User: How does an antibody grip a helical surface where hydrophobic side chains sit among charged and polar ones? My target is a DUF2508 family protein from Anaerotruncus colihominis.

Target: MFKSRQKGKEHMNISTLECIHKLLKDKTEEINKKEREAQKLLYELQESDTADESLIKKQETIANAYEKYYIKLVRALNDFVDQDW

Starting antibody Fv: VH: DVQLKQSGSSLVQPSQSLSVTCTVSGFSLTSHHVHWVRQSPGKGLEWLGVIWKDGETDYNAAFISRLSITKDNSKSQVFFKMNSLQARDTAIYYCARSGYGYSGRSGMDYWGQGTSVTVSS VL: DIQVTQTPSSLSASLGGKVTITCKTSQDVDIFLAWYQHKPGKGPRLLIHYTRFLEPGIPSRFSGSGSGRDYSFSISNLEPEDIATYYCLQGGSGPTFGGGTKLEIK

Backbone model:
């Protein structure tokens, strides 16, 4: 998956790079799943006749936080994969 | 559980208007954005515009002078109107929901069934 | 406006094989590149969001990669169900579809 960079300097071990890549990928997928679950709960609260408005706003904040950090993790993963190691 | 259902097919005379209604379920129009896309034989898929969750709109520059997207959140309906149709506007028109989250940049994950529009020559 | 050049415009490949489709954008679109499958008589189906992340239910034989202005999409272990037209979509500034790639399987 990863290639050594061609500058003639020492680089990270390939198996270490694969381990770091897996950790980033697994966490990114976990946060994506939590974002989806948070959005589903938000919709269920919005459709409920009994959910109070403060609960809906709290859940919206949670869903937004997961989306924000999912995007950050995706960028970090892409930067890692694109780096000349 | 997420669905977008579109009004049926249309035969339109040149220079007349197209109206399509997209009725959604399984999500709120106040939490997700709805896009319009068409598929024509010569050009494939072409993005037309979006109505954002807050009610603001953005349009493809090529269509902005003749395109209007509005919605009624309480009825879960999005309304697409395009004026001054010509033969080149013959296409299948789709409404589609934005993918994950509120940014609208994750792609369109759920699509309507399409509305076939033929402009007679 | 961001232009998208998708290549090739058509492909023919064998069952069990692998194909790769590319999209080049006129400007950096960061992570905001998606891939769609479109079959006749059906609406488009989102396969990949944010460059490389599979939608729920999409098999791992589909993959995406890229950054900046150069993005790739691959299908390995081709199956008959993969006969379709494939599109990329940039979500940077004003969404733009690529021109599409028609995949045939021999």
């Amino acid at each position: 998956m990863f290639k050594s960079r061609q500058k003639g300097k020492e680089h990270m071990n390939i198996s270490t790079l694969e381990c770091i890549h897996k950790l980033l990928k697994d966490k990114t997928e976990e946060i994506n799943k939590k974002e989806r679950e948070a959005q589903k709960l938000l919709y269920e609260l919005q459709e409920s006749d009994t959910a109070d408005e403060s609960l809906i706003k709290k859940q919206e904040t949670i869903a937004n936080a997961y989306e924000k950090y999912y995007i950050k993790l995706v960028r970090a993963l892409n930067d890692f994969v694109d780096q000349d190691w | 559980d997420v669905q977008l259902k579109q009004s049926g097919s249309s035969l339109v005379q040149p220079s007349q208007s197209l109206s399509v209604t997209c009725t959604v379920s399984g999500f709120s129009l106040t939490s997700h954005h709805v896009h319009w896309v068409r598929q024509s034989p010569g050009k494939g898929l072409e993005w037309l515009g979006v109505i954002w969750k807050d009610g603001e709109t953005d349009y493809n520059a090529a269509f902005i002078s003749r395109l209007s997207i509005t919605k009624d959140n309480s009825k879960s309906q999005v309304f697409f109107k395009m004026n001054s149709l010509q033969a080149r506007d013959t296409a299948i028109y789709y409404c589609a929901r934005s993918g994950y989250g509120y940014s609208g940049r994750s792609g369109m994950d759920y699509w309507g069934q399409g509305t076939s529009v033929t402009v007679s020559s | 406006d961001i232009q998208v050049t998708q290549t090739p415009s058509s492909l023919s490949a064998s069952l069990g094989g692998k194909v790769t489709i590319t999209c080049k954008t006129s400007q950096d679109v960061d992570i905001f590149l998606a891939w769609y499958q479109h079959k006749p008589g059906k609406g488009p189906r989102l396969l990949i969001h944010y460059t490389r992340f599979l939608e729920p239910g999409i098999p791992s034989r589909f993959s995406g990669s890229g950054s900046g202005r150069d993005y790739s999409f691959s299908i390995s272990n081709l199956e008959p169900e993969d006969i379709a037209t494939y599109y990329c979509l940039q979500g940077g500034s004003g969404p733009t579809f690529g021109g599409g790639t028609k995949l045939e399987i021999k």

Reply: It has to cover nonpolar surface while leaving polar groups with partners or access to water. The structures and binding effects here are model predictions, so experiments might disagree. H: and L: mark the antibody's heavy and light chains, and target residues have no prefix. Numbering runs sequentially along each chain.

User: Does H:G101P + L:F53M loosen the starting design's hold?

Reply: No, the predicted hold becomes far firmer, and this mutant becomes the current lead. In CDR-H3, H:G101 only grazes E67, whereas proline rests against Q39. Neighbouring H:Y100 gains a hydrogen bond to N32 and packing against E35 and E67. In CDR-L2, methionine keeps phenylalanine's contacts with T28 and V74 but trades L77 for Y70. Proline may steady its loop and flexible methionine may fit better, but their contributions cannot be separated.

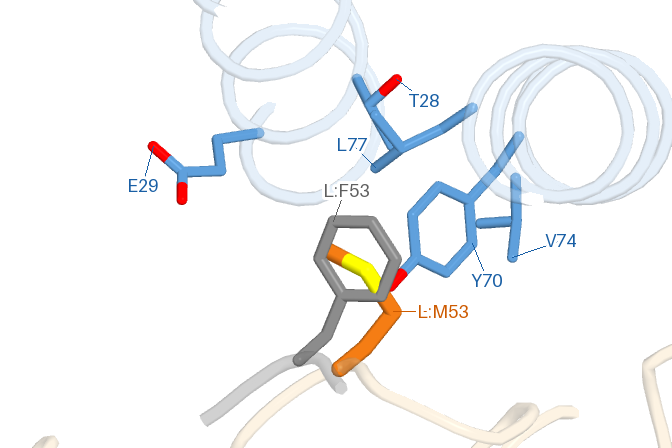
L:F53M near T28, Y70, V74 and L77, with the old side chain gray, the new one orange and target residues blue. Only one of the repeated predictions is pictured each time, with dashes for its possible hydrogen bonds; the text goes by what most predictions agree on, which may be fewer bonds.

User: True or false: H:P101R + L:D30W + L:Y50D makes a weaker binder.

Reply: True, it is predicted to be far weaker, so the lead stays. No reliable pose emerges. The mutations remove proline's contact with Q39, the salt bridge from L:D30 in CDR-L1 to R75, and the L:Y50 ring covering Y70, I71 and V74. Burying aspartate against that hydrophobic patch is plausibly costly.

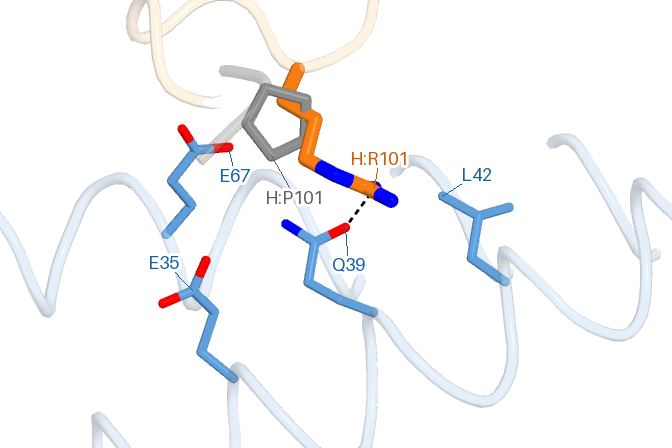
H:P101R with target residues E35, Q39, L42 and E67.

User: Does L:H49W + L:M53I bind more strongly than the current lead?

Reply: No, predicted binding weakens sharply. In the lead, framework residue L:H49 touches and hydrogen-bonds to Y70, while L:M53 lies against T28, Y70 and V74. Bulky tryptophan or branched isoleucine might crowd this area, but the mutant cannot be placed with confidence.

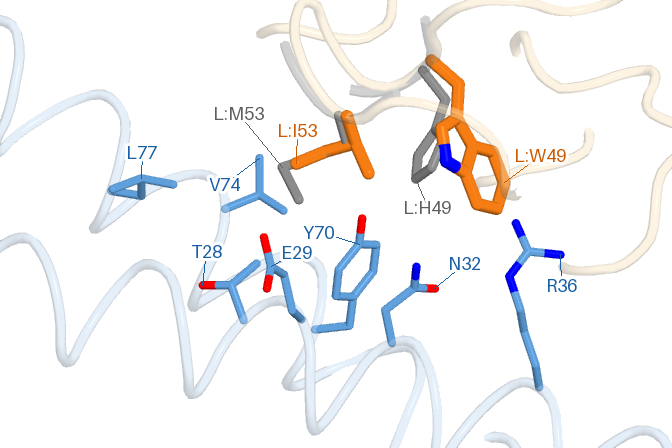
L:H49W + L:M53I with target residues T28, N32, Y70 and V74.

User: Would H:F27G + H:P101K + L:F32S likely compromise the hold?

Reply: Yes, severely, by prediction. Position H:27 in CDR-H1 only brushes Y43 either way, and serine loses the faint contacts of L:F32 with I71 and R75. Lysine swaps proline's Q39 contact for packing and a backbone hydrogen bond at E67. H:Y100 shifts onto Q39, losing its Y70 contact and hydrogen bonds to N32 and R36, while the light chain gains contacts with N78. That rearrangement may be costly, or the phenylalanines may be supporting their loops.

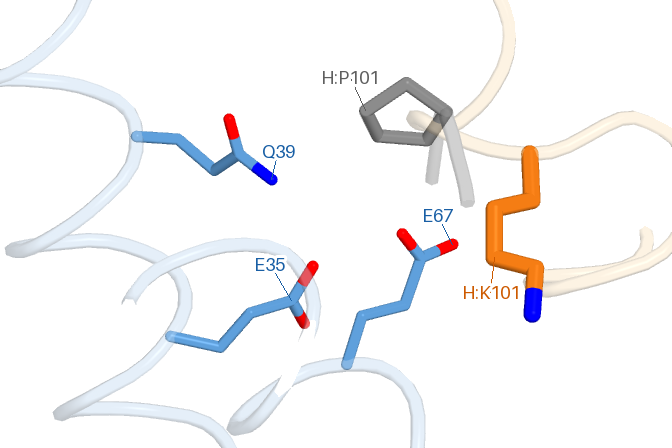
H:P101K with target residues E35, Q39 and E67.

User: Is H:S31T + L:Y50S + L:E55K able to out-bind the current lead?

Reply: No, it is predicted to fall far short, and its pose is uncertain. In the lead, H:S31 hydrogen-bonds to Q46, which threonine could also do. Serine, however, cannot cover the hydrophobic patch as L:Y50 does, and lysine puts a positive charge where L:E55 pairs with R36. Either could explain the loss.

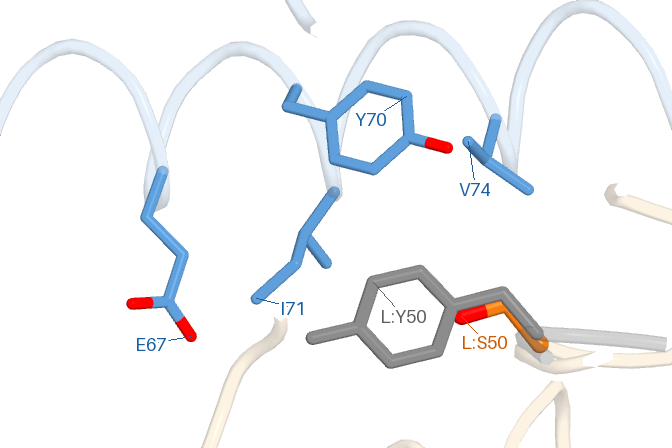
L:Y50S laid onto the lead's pose, near Y70, I71 and V74.

User: Is L:I31T alone going to bind worse?

Reply: Yes, far worse in the model. This CDR-L1 isoleucine nestles against I71, V74 and R75, whereas threonine makes a hydrogen bond to N78 instead. An added polar contact apparently cannot repay the lost nonpolar packing.

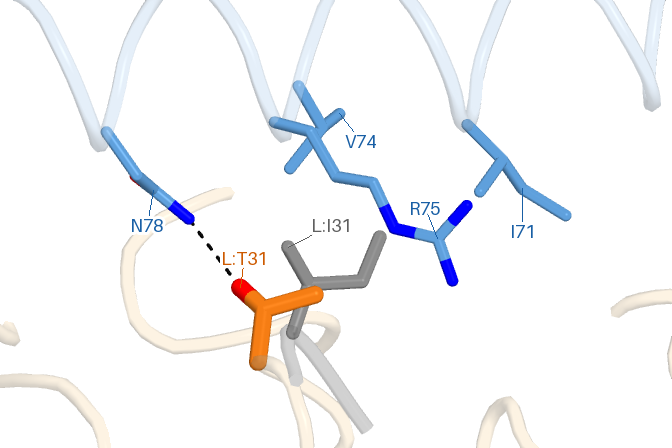
L:I31T with target residues I71, V74, R75 and N78.

User: Does L:D30L + L:R52Y reduce the hold?

Reply: Yes, the computed hold is greatly reduced. L:D30 forms a salt bridge with R75. L:R52 in CDR-L2 forms one with D82, lies against L77 and N78, and hydrogen-bonds to N78. Neither replacement is charged, but without a trustworthy pose the cause remains open.

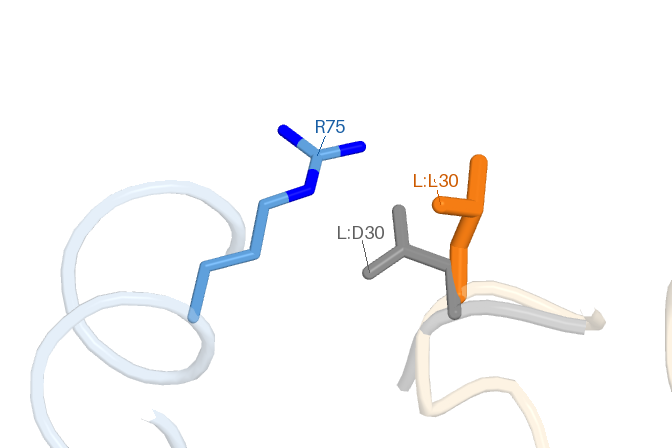
L:D30L laid onto the lead's pose, beside R75.

User: True or false: L:F32Y weakens binding.

Reply: False, predicted binding barely shifts, so the lead keeps phenylalanine. That CDR-L1 ring skims I71 and R75, and tyrosine adds a hydrogen bond to R75. The bond may merely replace one with water.

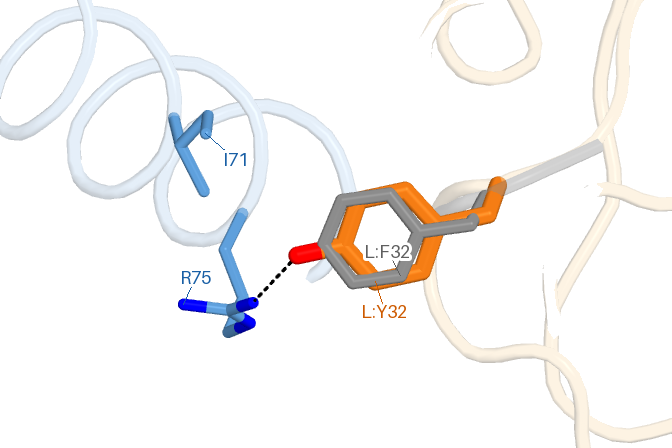
L:F32Y with target residues I71 and R75.

User: Does H:T30P + H:Y102L bring stronger binding?

Reply: No, modelled binding roughly matches the lead, which stays. Leucine preserves tyrosine's packing against N64, E67 and K68 and its backbone hydrogen bond to E67, suggesting the ring is dispensable. Proline loses the H:T30 hydrogen bond to Q46. Bonds from H:S31 to Q46 and from the H:S103 side chain to E67 also go, with little apparent net cost.

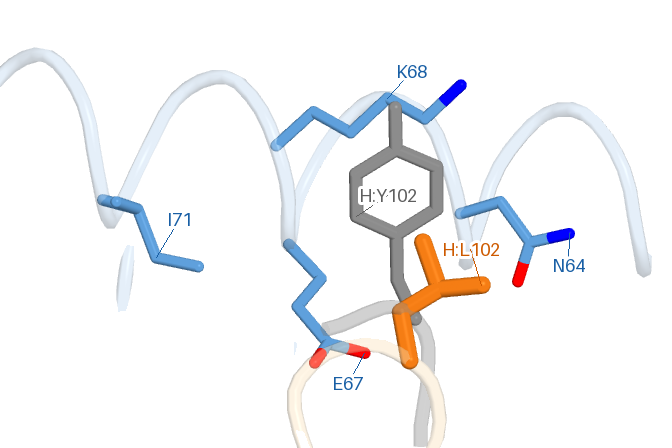
H:Y102L with target residues N64, E67 and K68.

User: Would H:T30N + H:P101S compromise the hold?

Reply: Unlikely; the expected hold is about the same, and neither mutation is kept. Asparagine loses threonine's bond to Q46, and serine gives up Q39 to graze E67. H:Y100 also loses its bond to R36, and H:Y102 its K68 contact. Proline at H:101 therefore looks replaceable.

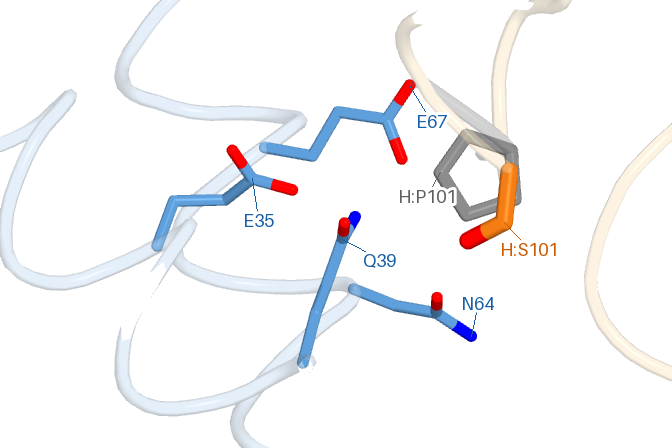
H:P101S with target residues E35, Q39, N64 and E67.

User: Can L:R52L out-bind the current lead?

Reply: Yes, it is predicted to bind better and becomes the current lead. Leucine gives up arginine's salt bridge to D82 and hydrogen bond to N78 but still lies against L77 and N78. The backbone of framework residue L:G66 gains a hydrogen bond to N78. Packing seems to matter more than charge here, perhaps because leucine sheds water more cheaply.

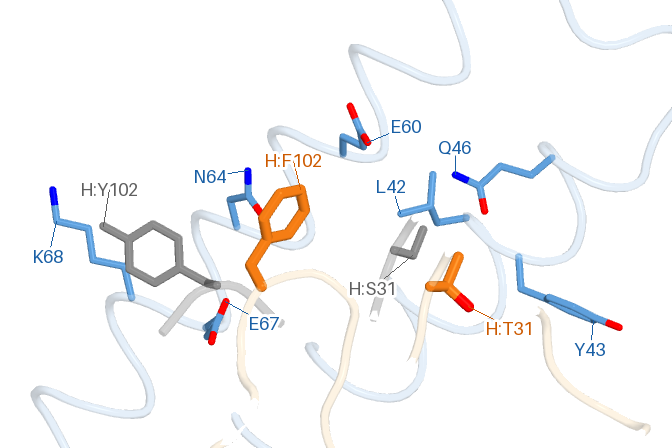
H:S31T + H:Y102F with target residues Q46, N64, E67 and K68.

User: What about H:S31T + H:Y102F + L:Y50S, which comes just before L:R52L? Does it bind worse than the lead that still has L:R52?

Reply: Yes, it is predicted to bind far worse, has no dependable pose, and is not kept. Threonine could preserve serine's bond to Q46, and phenylalanine could preserve tyrosine's packing against N64, E67 and K68. Suspicion falls on removing the L:Y50 ring from Y70, I71 and V74, though that mutation is not isolated.

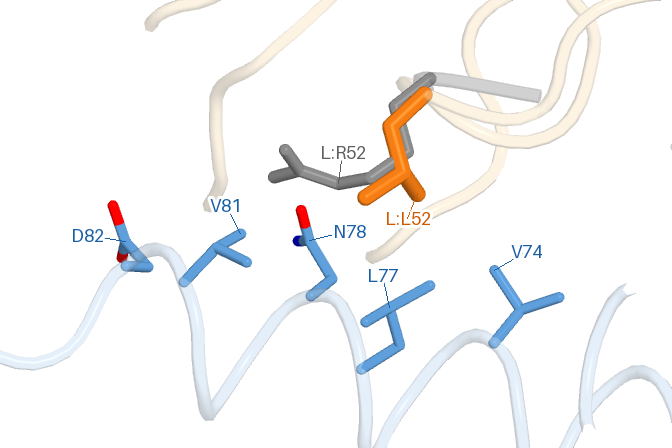
L:R52L with target residues L77, N78, V81 and D82.

User: With L:R52L in place, does H:S28Y + H:Y100Q reduce the hold?

Reply: No, the predicted hold is essentially unaffected, and the lead stays. In CDR-H1, H:S28 hardly reaches Y43 and Q46. Tyrosine lies against both and E47, hydrogen-bonding to E47 and the Q46 backbone. Glutamine at H:100 keeps the E67 contact and hydrogen-bonds to E35, but loses tyrosine's bonds to N32 and R36 and its packing against E35 and Y70. Gains and losses may cancel.

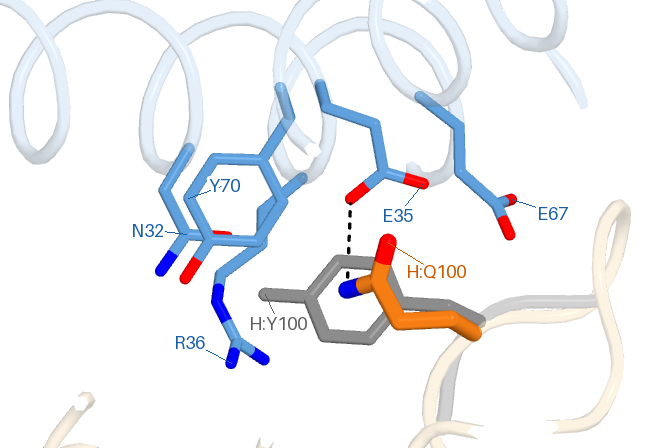
H:Y100Q with target residues N32, E35, R36, E67 and Y70.

User: True or false: H:S31T + H:H32Y + H:S103L makes a weaker binder.

Reply: False, it is predicted to be stronger and becomes the current lead. Threonine keeps the Q46 bond, and tyrosine, like histidine, makes only glancing contact. Leucine in CDR-H3 retains the backbone bond to E67 and adds packing against I71. R36 gains a backbone hydrogen bond from H:G99 and a salt bridge with H:D109, while H:Y100 switches from bonding to packing against it. L:H49 loses its packing against Y70. Covering I71 or reorganizing around R36 may help, but no single mutation earns the credit.

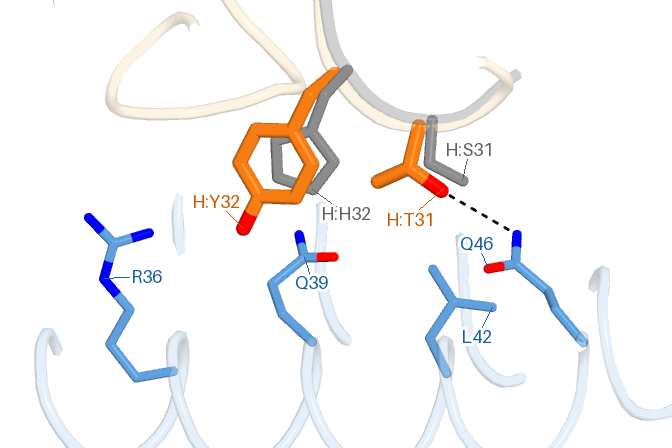
H:S31T + H:H32Y with target residues R36, Q39, L42 and Q46.

User: Does H:T31S + H:Y100R + H:L103D strengthen binding?

Reply: No, computed binding is about level, so the lead stays. Serine keeps the Q46 bond, and aspartate keeps leucine's contacts with E67 and I71. Arginine preserves most of tyrosine's contacts and adds a salt bridge to E35, but sits near positive R36. H:R105 likewise approaches R75, while L:H49 regains packing against Y70. Attraction and repulsion may offset each other.

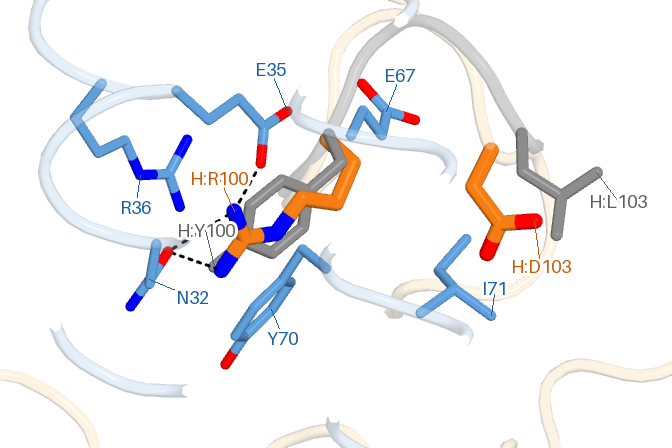
H:Y100R + H:L103D with target residues E35, R36, E67 and I71.

User: Which design comes out best, and what does this target want?

Reply: The best carries H:S31T + H:H32Y + H:G101P + H:S103L + L:R52L + L:F53M. It is predicted to bind far better than the start, with a confidently modelled interface.

Final design: VH: DVQLKQSGSSLVQPSQSLSVTCTVSGFSLTTYHVHWVRQSPGKGLEWLGVIWKDGETDYNAAFISRLSITKDNSKSQVFFKMNSLQARDTAIYYCARSGYPYLGRSGMDYWGQGTSVTVSS VL: DIQVTQTPSSLSASLGGKVTITCKTSQDVDIFLAWYQHKPGKGPRLLIHYTLMLEPGIPSRFSGSGSGRDYSFSISNLEPEDIATYYCLQGGSGPTFGGGTKLEIK

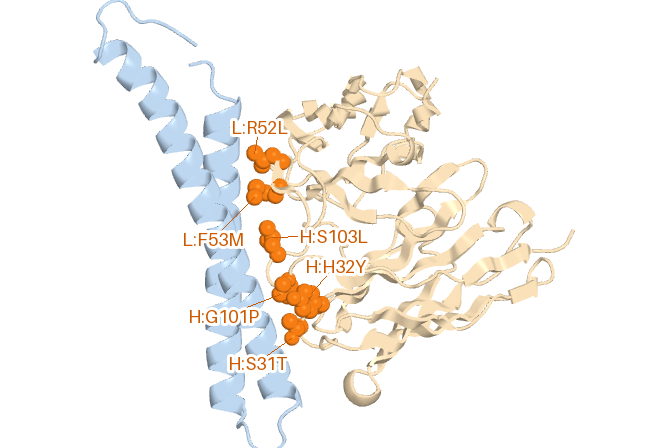
The final complex, with the target pale blue, the binder pale orange and side chains that differ from the start as orange spheres.

Reply: The predictions favor nonpolar cover over Y70, I71, V74 and L77. The clearest evidence supports isoleucine at L:31 and leucine at L:52. Tyrosine at L:50, methionine at L:53 and leucine at H:103 have support only from combined mutations.

CDR-H3 holds E67 through backbone hydrogen bonds from H:102 and H:103, which may explain why several side chains are tolerated from H:100 to H:103. Around this core, the favored design pairs L:D30 with R75, H:D109 with R36 and L:H49 with Y70.

The predictions argue against small polar residues at L:31 or L:50. Less certainly, they disfavor losing the L:D30 charge, reversing that of L:E55 or enlarging L:H49. Extra hydrogen bonds alone bring no dependable predicted gain.